The target is a bacterial nucleotidyltransferase.

Target sequence: MASFNDIETIKLIAKQFAELVKSQMNIKSVYLYGSVVKGANTEDSDIDIAVIGDDFTDDPIADTFKLMKIRRKIDNRIEPHPFKSSEFNKTNPFVAEIITTGIKIM

Starting minibinder sequence: DEAVRKRRQVLSFVRSVERSPLPLRRRFARQLTRSEARYLRGLKRAGAESPGLSAGQAEAFLEILRDAVAEAERQQ

Computed backbone of the complex, before any changes:
């Protein structure tokens, strides 16, 4: 569907996801990043969303699976990535890319 | 071993989906993101006996796959 590739529609989808996550756990911020923010996305592209919060654990696989259950209620293209607040800083080049090129949703 | 048992449950569930009619199998595949598909491929390649997902991780993953099949069935 053409509307799912519109950046404004994708930002709305990301906001809906972020609100639902916030209702279930303590989060500090949410970023939209990847191909969609660079204008390189297609209809088949994932919607990459970083979720930063203090409730994430030392088991990032389990944390990711929790977010995957939530995204199914919103849009199954969402590819969530949990970060503990202590991990989300510019000393990590991957995180630096998200902070500098991504869109802060909340 | 509880982790092995849970990983076997995931693989058994997937085998049952793989025996389903092609339209359901295609819809199921479309319900998975790249990372979910990668976790599934990794588990299938390694088998239940190899170190991998913990019991809790495998149980959470099984719930994800069950939800994907339920949605694929709803779309028929």
């Amino acid at each position: 569907m053409a509307s799912f590739n519109d950046i404004e529609t994708i930002k709305l989808i990301a906001k809906q996801f972020a609100e639902l996550v916030k209702s279930q756990m303590n989060i500090k911020s949410v970023y939209l990043y990847g191909s969609v923010v660079k204008g390189a996305n297609t209809e088949d592209s994932d919607i990459d969303i970083a979720v930063i919060g203090d409730d994430f654990t030392d088991d990032p696989i389990a944390d990711t699976f929790k977010l995957m259950k939530i995204r199914r209620k919103i849009d199954n293209r969402i590819e969530p990535h949990p970060f503990k607040s202590s991990e989300f800083n510019k000393t990590n080049p991957f995180v630096a890319e998200i902070i500098t090129t991504g869109i802060k949703i909340m | 071993d509880e982790a092995v048992r849970k990983r076997r449950q995931v693989l058994s569930f997937v085998r049952s989906v793989e025996r389903s009619p092609l339209p359901l199998r295609r819809r199921f595949a479309r319900q998975l993101t790249r990372s979910e598909a990668r976790y599934l491929r990794g588990l299938k390649r390694a088998g239940a006996e190899s170190p991998g997902l913990s019991a809790g991780q495998a149980e959470a993953f099984l719930e994800i796959l069950r939800d994907a099949v339920a949605e694929a069935e709803r779309q028929q």

Nothing here comes from the laboratory: every structure and every outcome is a computed prediction.

## Variant 1

The model estimates that Gln31Leu + Glu36Val + Gln57Arg diminishes binding relative to the starting design, our first baseline. The binder's Gln31 hydrogen-bonds to target Arg72 and Asn76, Glu36 forms salt bridges with target Arg71 and Arg72, and Gln57 hydrogen-bonds to target Asp59. The variant cannot be placed reliably. Trading polar partners for hydrophobic groups is a plausible cause, but no single substitution can be blamed.

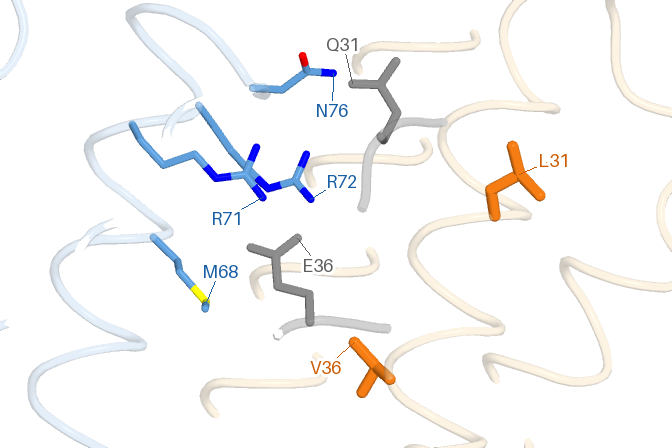
Gln31Leu and Glu36Val, laid onto the baseline pose near target Met68, Arg71, Arg72 and Asn76, with old side chains gray, new ones orange and target residues blue. Here and below, any dashes link polar atoms that lie close in one sampled model; the text follows the consensus of the predictions, so the two can differ.

## Variant 2

Arg30Leu + Leu32Glu + Arg34Tyr produces weaker predicted binding. The binder's Arg30 and Leu32 only graze the target, whereas Arg34 forms a salt bridge with target Asp46, which neutral tyrosine cannot reproduce. That loss may matter, though three simultaneous changes and an uncertain pose leave the cause open.

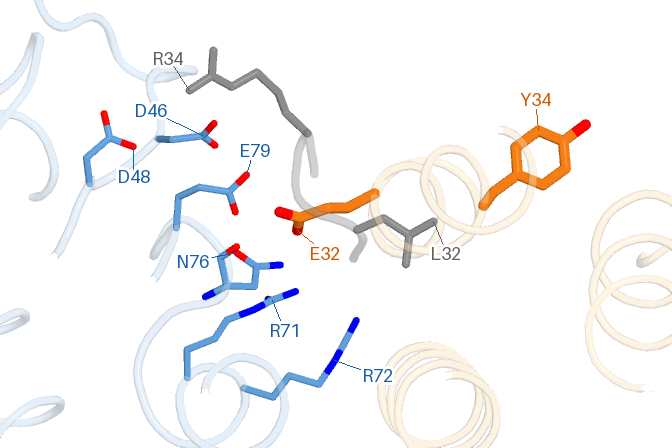
Arg34Tyr and Leu32Glu, laid onto the baseline pose near target Asp46, Arg71, Arg72 and Glu79.

## Variant 3

The predicted affinity of Thr33Ser comes out far ahead of the baseline. Both side chains offer a hydroxyl, and this binder loop residue keeps its hydrogen bond to target Glu79. Serine also packs against target Met68. Shedding threonine's methyl group probably lets the loop settle more snugly. Thr33Ser joins the baseline.

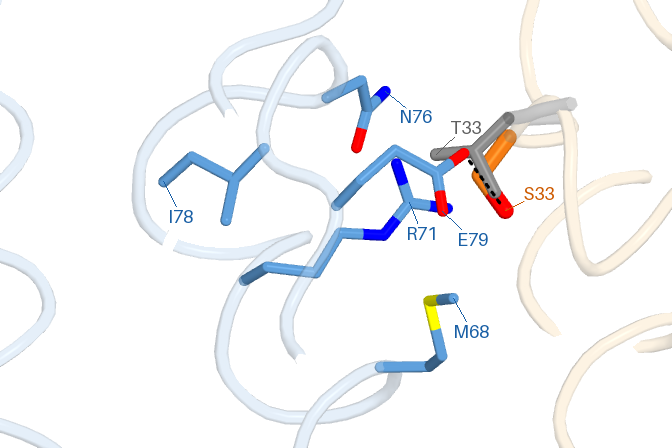
Thr33Ser beside target Met68, Arg71 and Glu79.

## Variant 4

Modelled in complex with the target, Ala60Asp appears to be a stronger binder. Alanine, in the binder's fourth helix, simply rests against target Phe65. Aspartate keeps that contact and adds packing and a salt bridge with target Lys69, while the binder's Glu63 gains packing against the same lysine. A second negative charge seems to suit this positive group, and Ala60Asp is carried forward.

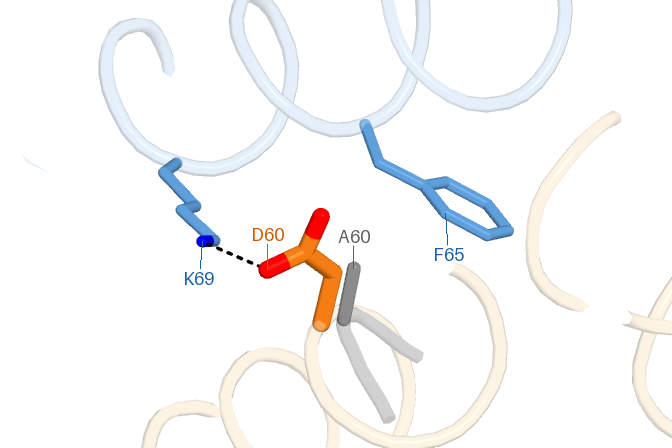
Ala60Asp beside target Phe65 and Lys69.

## Variant 5

The computed affinity conferred by Glu36Asp + Phe61Met + Ile64Val trails the baseline by a wide margin, and no dependable pose emerges. In the baseline, the binder's Glu36 reaches target Arg71 and Arg72, while Phe61 and Ile64 both pack against target Phe65. Each substitution preserves charge or hydrophobicity but trims the side chain, so reach and shape may matter as much as chemical class.

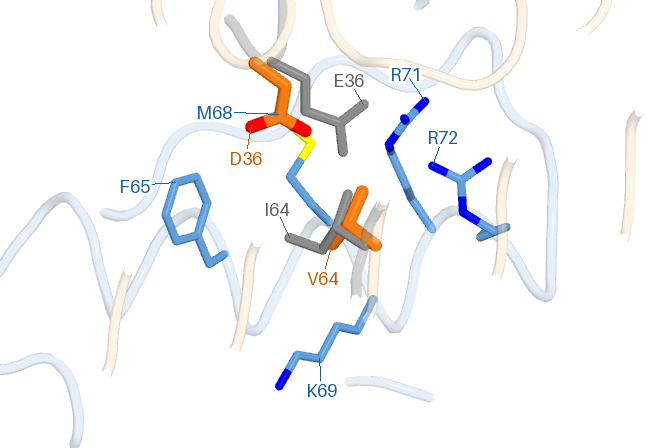
Glu36Asp and Ile64Val, laid onto the baseline pose near target Phe65, Met68, Lys69, Arg71 and Arg72.

## Variant 6

Glu36Lys is predicted to perform much worse than the baseline, and its position on the target is unresolved. The glutamate, in the binder's third helix, lies against target Met68 and pairs with Arg71 and Arg72. Lysine would replace that attraction with repulsion. Together with the valine and aspartate variants, which carry other changes too, this suggests a need for both negative charge and length.

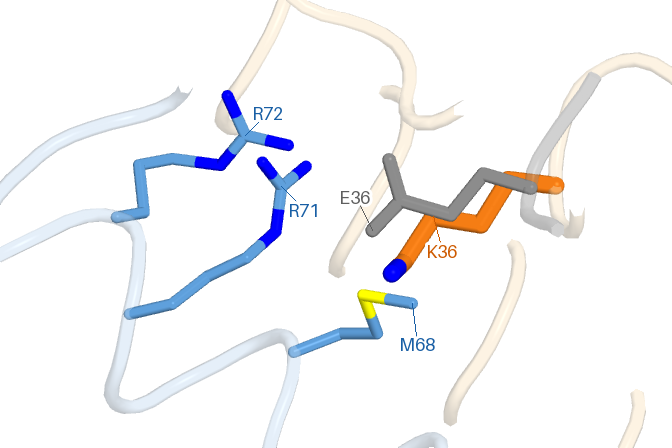
Glu36Lys, laid onto the baseline pose near target Met68, Arg71 and Arg72.

## Variant 7

The model estimates that Gln31Asp leaves binding essentially unchanged. This residue in the binder's second helix gives up its hydrogen bond to target Asn76 but still packs there. Its backbone hydrogen bond, which in this baseline goes to target Arg71, survives. Backbone contacts need no particular side chain, which may explain the tolerance. The baseline keeps Gln31.

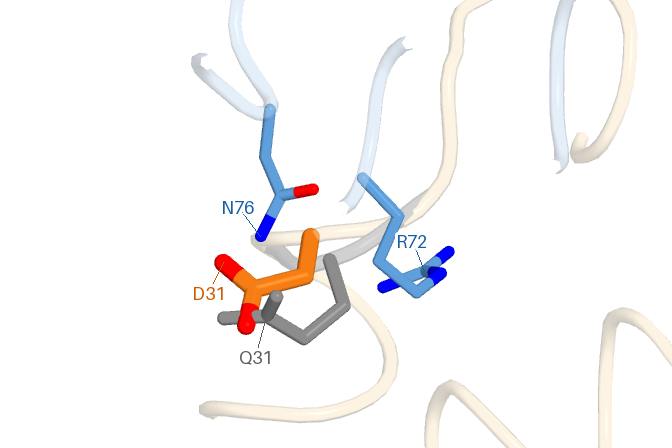
Gln31Asp beside target Arg72 and Asn76.

## Variant 8

What Tyr39Met produces is much weaker predicted binding. Tyrosine, in the binder's third helix, covers the target's hydrophobic Ile61 and Phe65, and with methionine the model finds no convincing arrangement. A slender, flexible chain is probably a poor substitute for a broad, rigid ring on this patch.

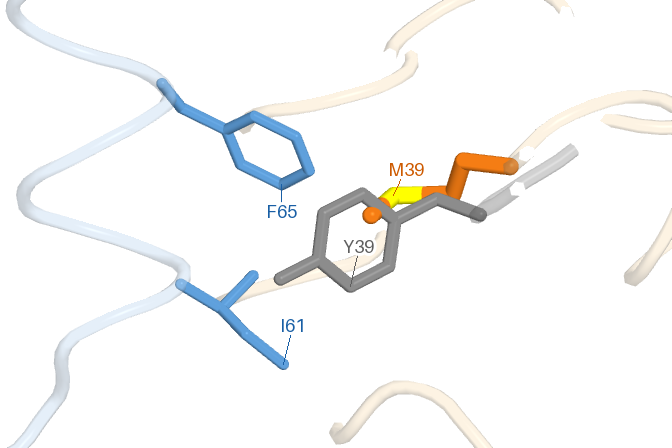
Tyr39Met beside target Ile61 and Phe65.

## Variant 9

Set against the baseline, the computed affinity of Ser33Thr + Leu53Ile + Phe61Ile comes out far behind. The binder's Ser33, Leu53 and Phe61 normally pack against target Met68, Ile61 and Phe65, respectively, but the variant has no trustworthy pose. All three replacements branch next to the backbone, which may hinder close packing, although their individual effects cannot be separated here.

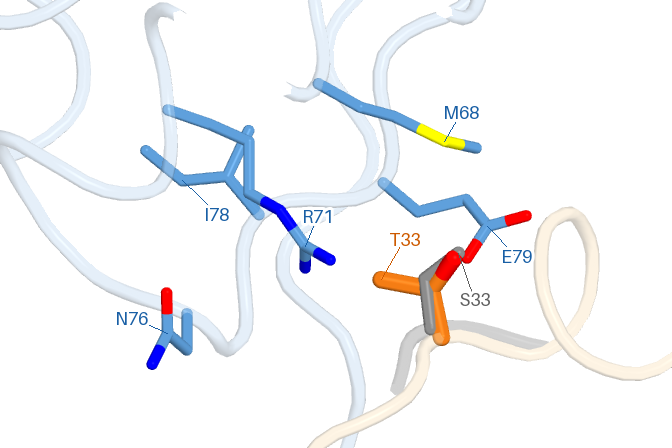
Ser33Thr beside target Met68, Arg71 and Glu79.

## Variant 10

In the modelled complex, Glu63Val looks like a weaker binder. Valine, in the binder's fourth helix, still touches target Lys69 but cannot form glutamate's salt bridge. Packing alone appears insufficient, even with the binder's Asp60 available to pair with that lysine.

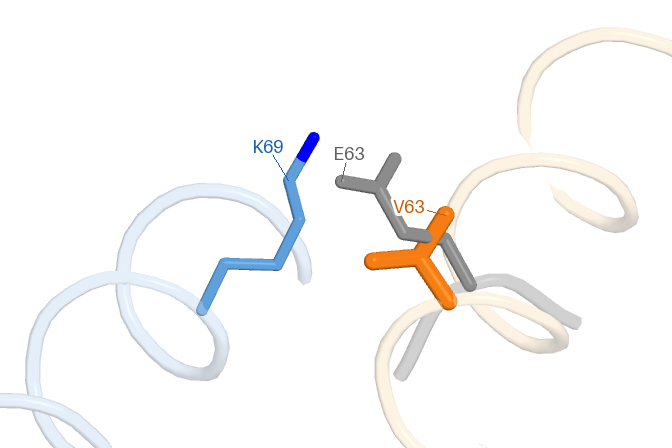
Glu63Val beside target Lys69.

## Variant 11

The predicted affinity of Gln57Phe falls far short of the baseline. The binder's glutamine hydrogen-bonds to target Asp59 and packs against Ile61. With phenylalanine, the binder adopts a different pose and the ring lies against target Arg72. A bulky group unable to make that hydrogen bond seems ill suited to the original site, so the new contact should not be read as a gain.

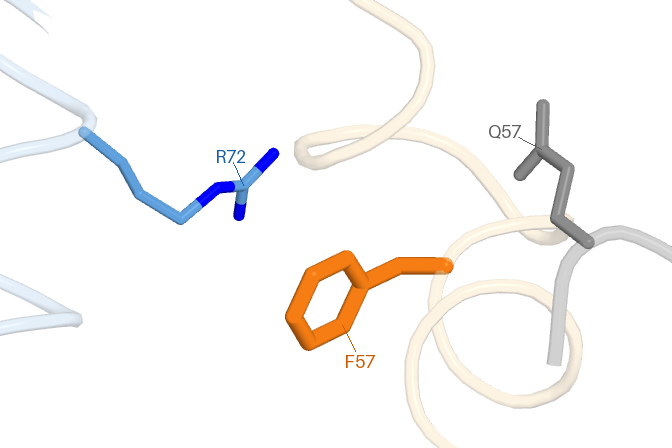
Gln57Phe near target Arg72, with the old binder laid onto the new pose.

## Variant 12

Against the target, Arg34Leu is expected to perform far worse than the baseline. Here the binder's arginine forms salt bridges with target Asp46 and Asp48, and its backbone hydrogen-bonds to Glu79. Leucine only brushes Asp46 and Glu79. The binder also loses the backbone bond from Gln31 to target Arg71 and the packing of Ser33 against target Met68, though Leu53 gains contact with target Phe65. The positive charge seems to anchor this whole stretch against the acidic patch.

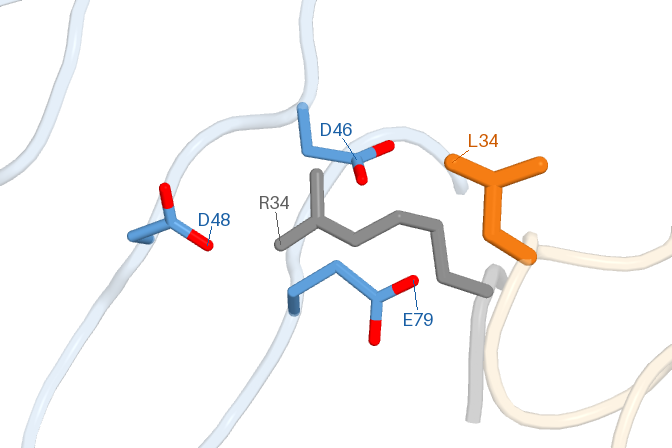
Arg34Leu beside target Asp46, Asp48 and Glu79.

## Variant 13

The model estimates that Leu32Ile sharply diminishes binding. Leucine, in a binder loop, makes only glancing contact with target Arg71, while isoleucine packs against target Phe65 in a changed pose. The original contacts do not explain so large an effect. Leucine's shape may instead help set the loop's conformation.

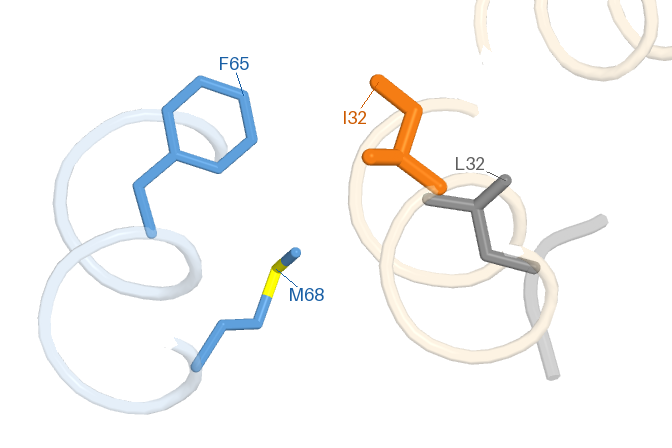
Leu32Ile near target Phe65 and Met68, with the old binder laid onto the new pose.

## Variant 14

On its own, Ser33Thr yields weaker computed binding. The binder keeps its hydrogen bond to target Glu79 but loses the packing against Met68, mirroring variant 3. Since both residues carry a hydroxyl, the extra methyl group is the likely obstacle.

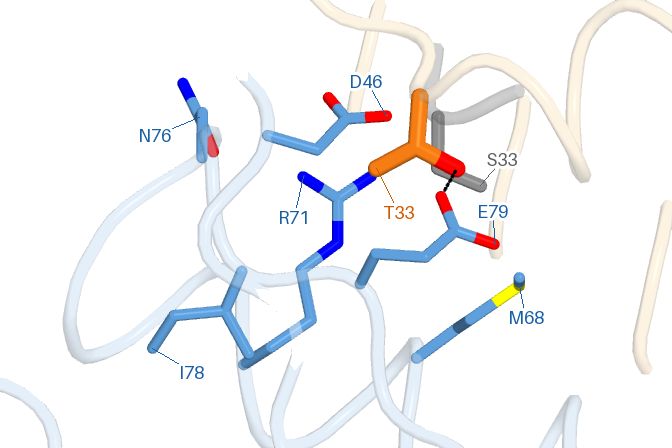
Ser33Thr among target Asp46, Met68, Arg71 and Glu79.

## Variant 15

The predicted affinity of Asp60Asn comes out far below the baseline. Asparagine is nearly the same size as aspartate and still packs against target Phe65, but the salt bridge and packing with target Lys69 give way to a hydrogen bond. As with alanine earlier, a neutral residue does less well, pointing to charge as the useful feature.

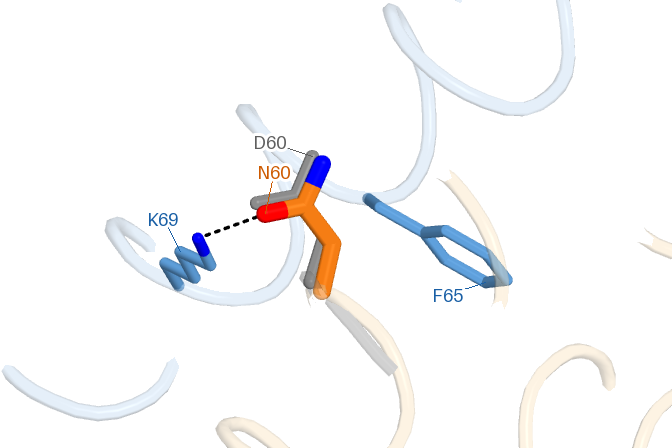
Asp60Asn beside target Phe65 and Lys69.

## Variant 16

Modelled with the target, Ala48Pro + Gln57Asn + Glu71Gln seems to be a stronger binder. The binder's loop position 48 makes no lasting target contact before or after. Asn57 preserves the hydrogen bond to target Asp59 and the packing against Ile61. Gln71, in the fourth helix, hydrogen-bonds to target Arg72 and Asn76, where glutamate had no stable contact, and the backbone of binder Gln31 gains a bond to target Arg72.

These new bonds could explain the gain, as could loop stiffening by proline, but no substitution is tested alone. All three enter the baseline.

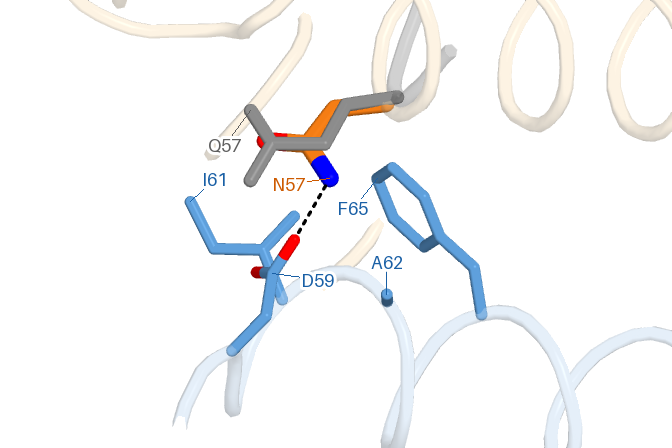
Gln57Asn beside target Asp59, Ile61, Ala62 and Phe65.

## Variant 17

The affinity computed for Phe61Ile + Glu63Lys + Asp67Glu lags far behind the new baseline, with no reliable pose. The binder loses the ring that packs against target Phe65, and a positive charge replaces a salt-bridge partner of target Lys69. Binder Asp67 has only marginal contact with target Arg72, making the first two substitutions likelier causes, though neither is isolated.

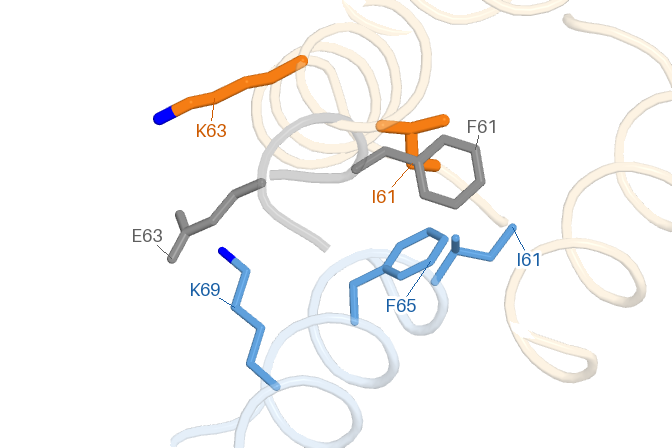
Phe61Ile and Glu63Lys near target Ile61, Phe65 and Lys69.

## Variant 18

Ser33Val is predicted to perform much worse than the baseline. Serine packs against target Met68, whereas valine lies against target Arg71 and Glu79. Elsewhere, binder Leu53 and Asn57 gain contact with target Phe65, and Asn57 with target Ala62, so more contacts need not mean a better design. Serine's hydrogen bond to Glu79 is already absent from this baseline, which suggests that valine's branching, shared with threonine, is the main problem.

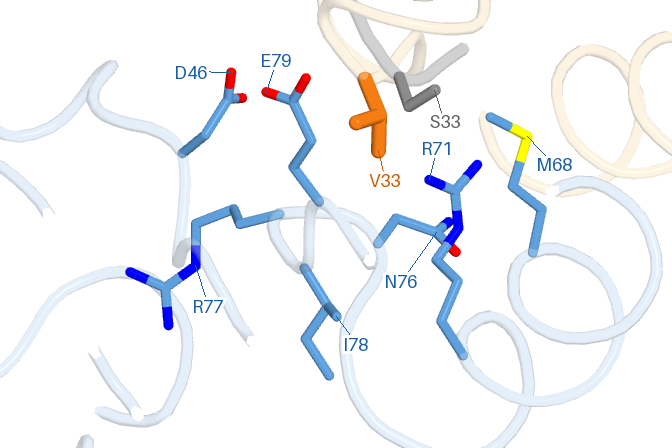
Ser33Val among target Asp46, Met68, Arg71 and Glu79.

## The resulting design

The best design is variant 16, carrying Thr33Ser + Ala48Pro + Gln57Asn + Ala60Asp + Glu71Gln. Its interface is modelled with confidence, and its predicted binding is far better than that of the starting design.

Final sequence: DEAVRKRRQVLSFVRSVERSPLPLRRRFARQLSRSEARYLRGLKRAGPESPGLSAGNAEDFLEILRDAVAQAERQQ

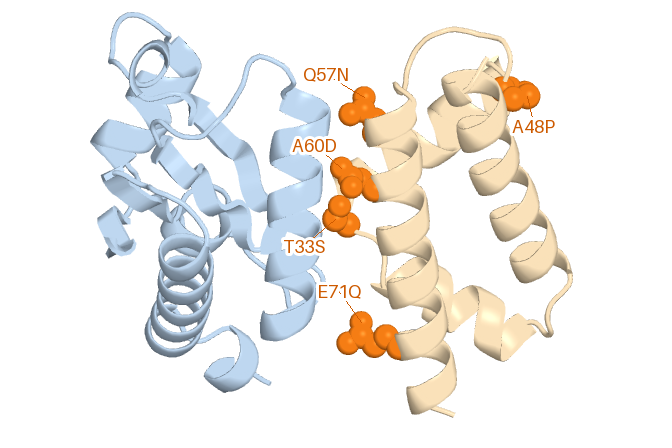
The whole final complex, with the target pale blue, the binder pale orange and side chains that differ from the start as orange spheres.

## What the target asks of a binder

The predictions favor a hydrophobic core surrounded by matched charges. The binder's Tyr39, Leu53, Phe61 and Ile64 cover target Ile61 and Phe65. The case for an aromatic ring is clearest at position 39, since the other three are changed only in combinations. Around this core, the models prefer Arg34 facing target Asp46, Glu36 facing target Arg71 and Arg72, and both Asp60 and Glu63 facing target Lys69.

The binder's loop does best with Leu32 and a small, unbranched Ser33 against target Met68. Neighboring Ser35, never varied, hydrogen-bonds to target Glu79. Polar amides fit at binder position 57, beside target Asp59, and position 71, beside target Arg72 and Asn76, while position 31 accepts aspartate as well as glutamine.

The predictions argue against neutralizing or reversing the paired charges, branching next to the backbone at binder positions 32 and 33, removing the ring at 39 and adding one at 57. Even conservative substitutions can be costly where shape or charge is closely matched.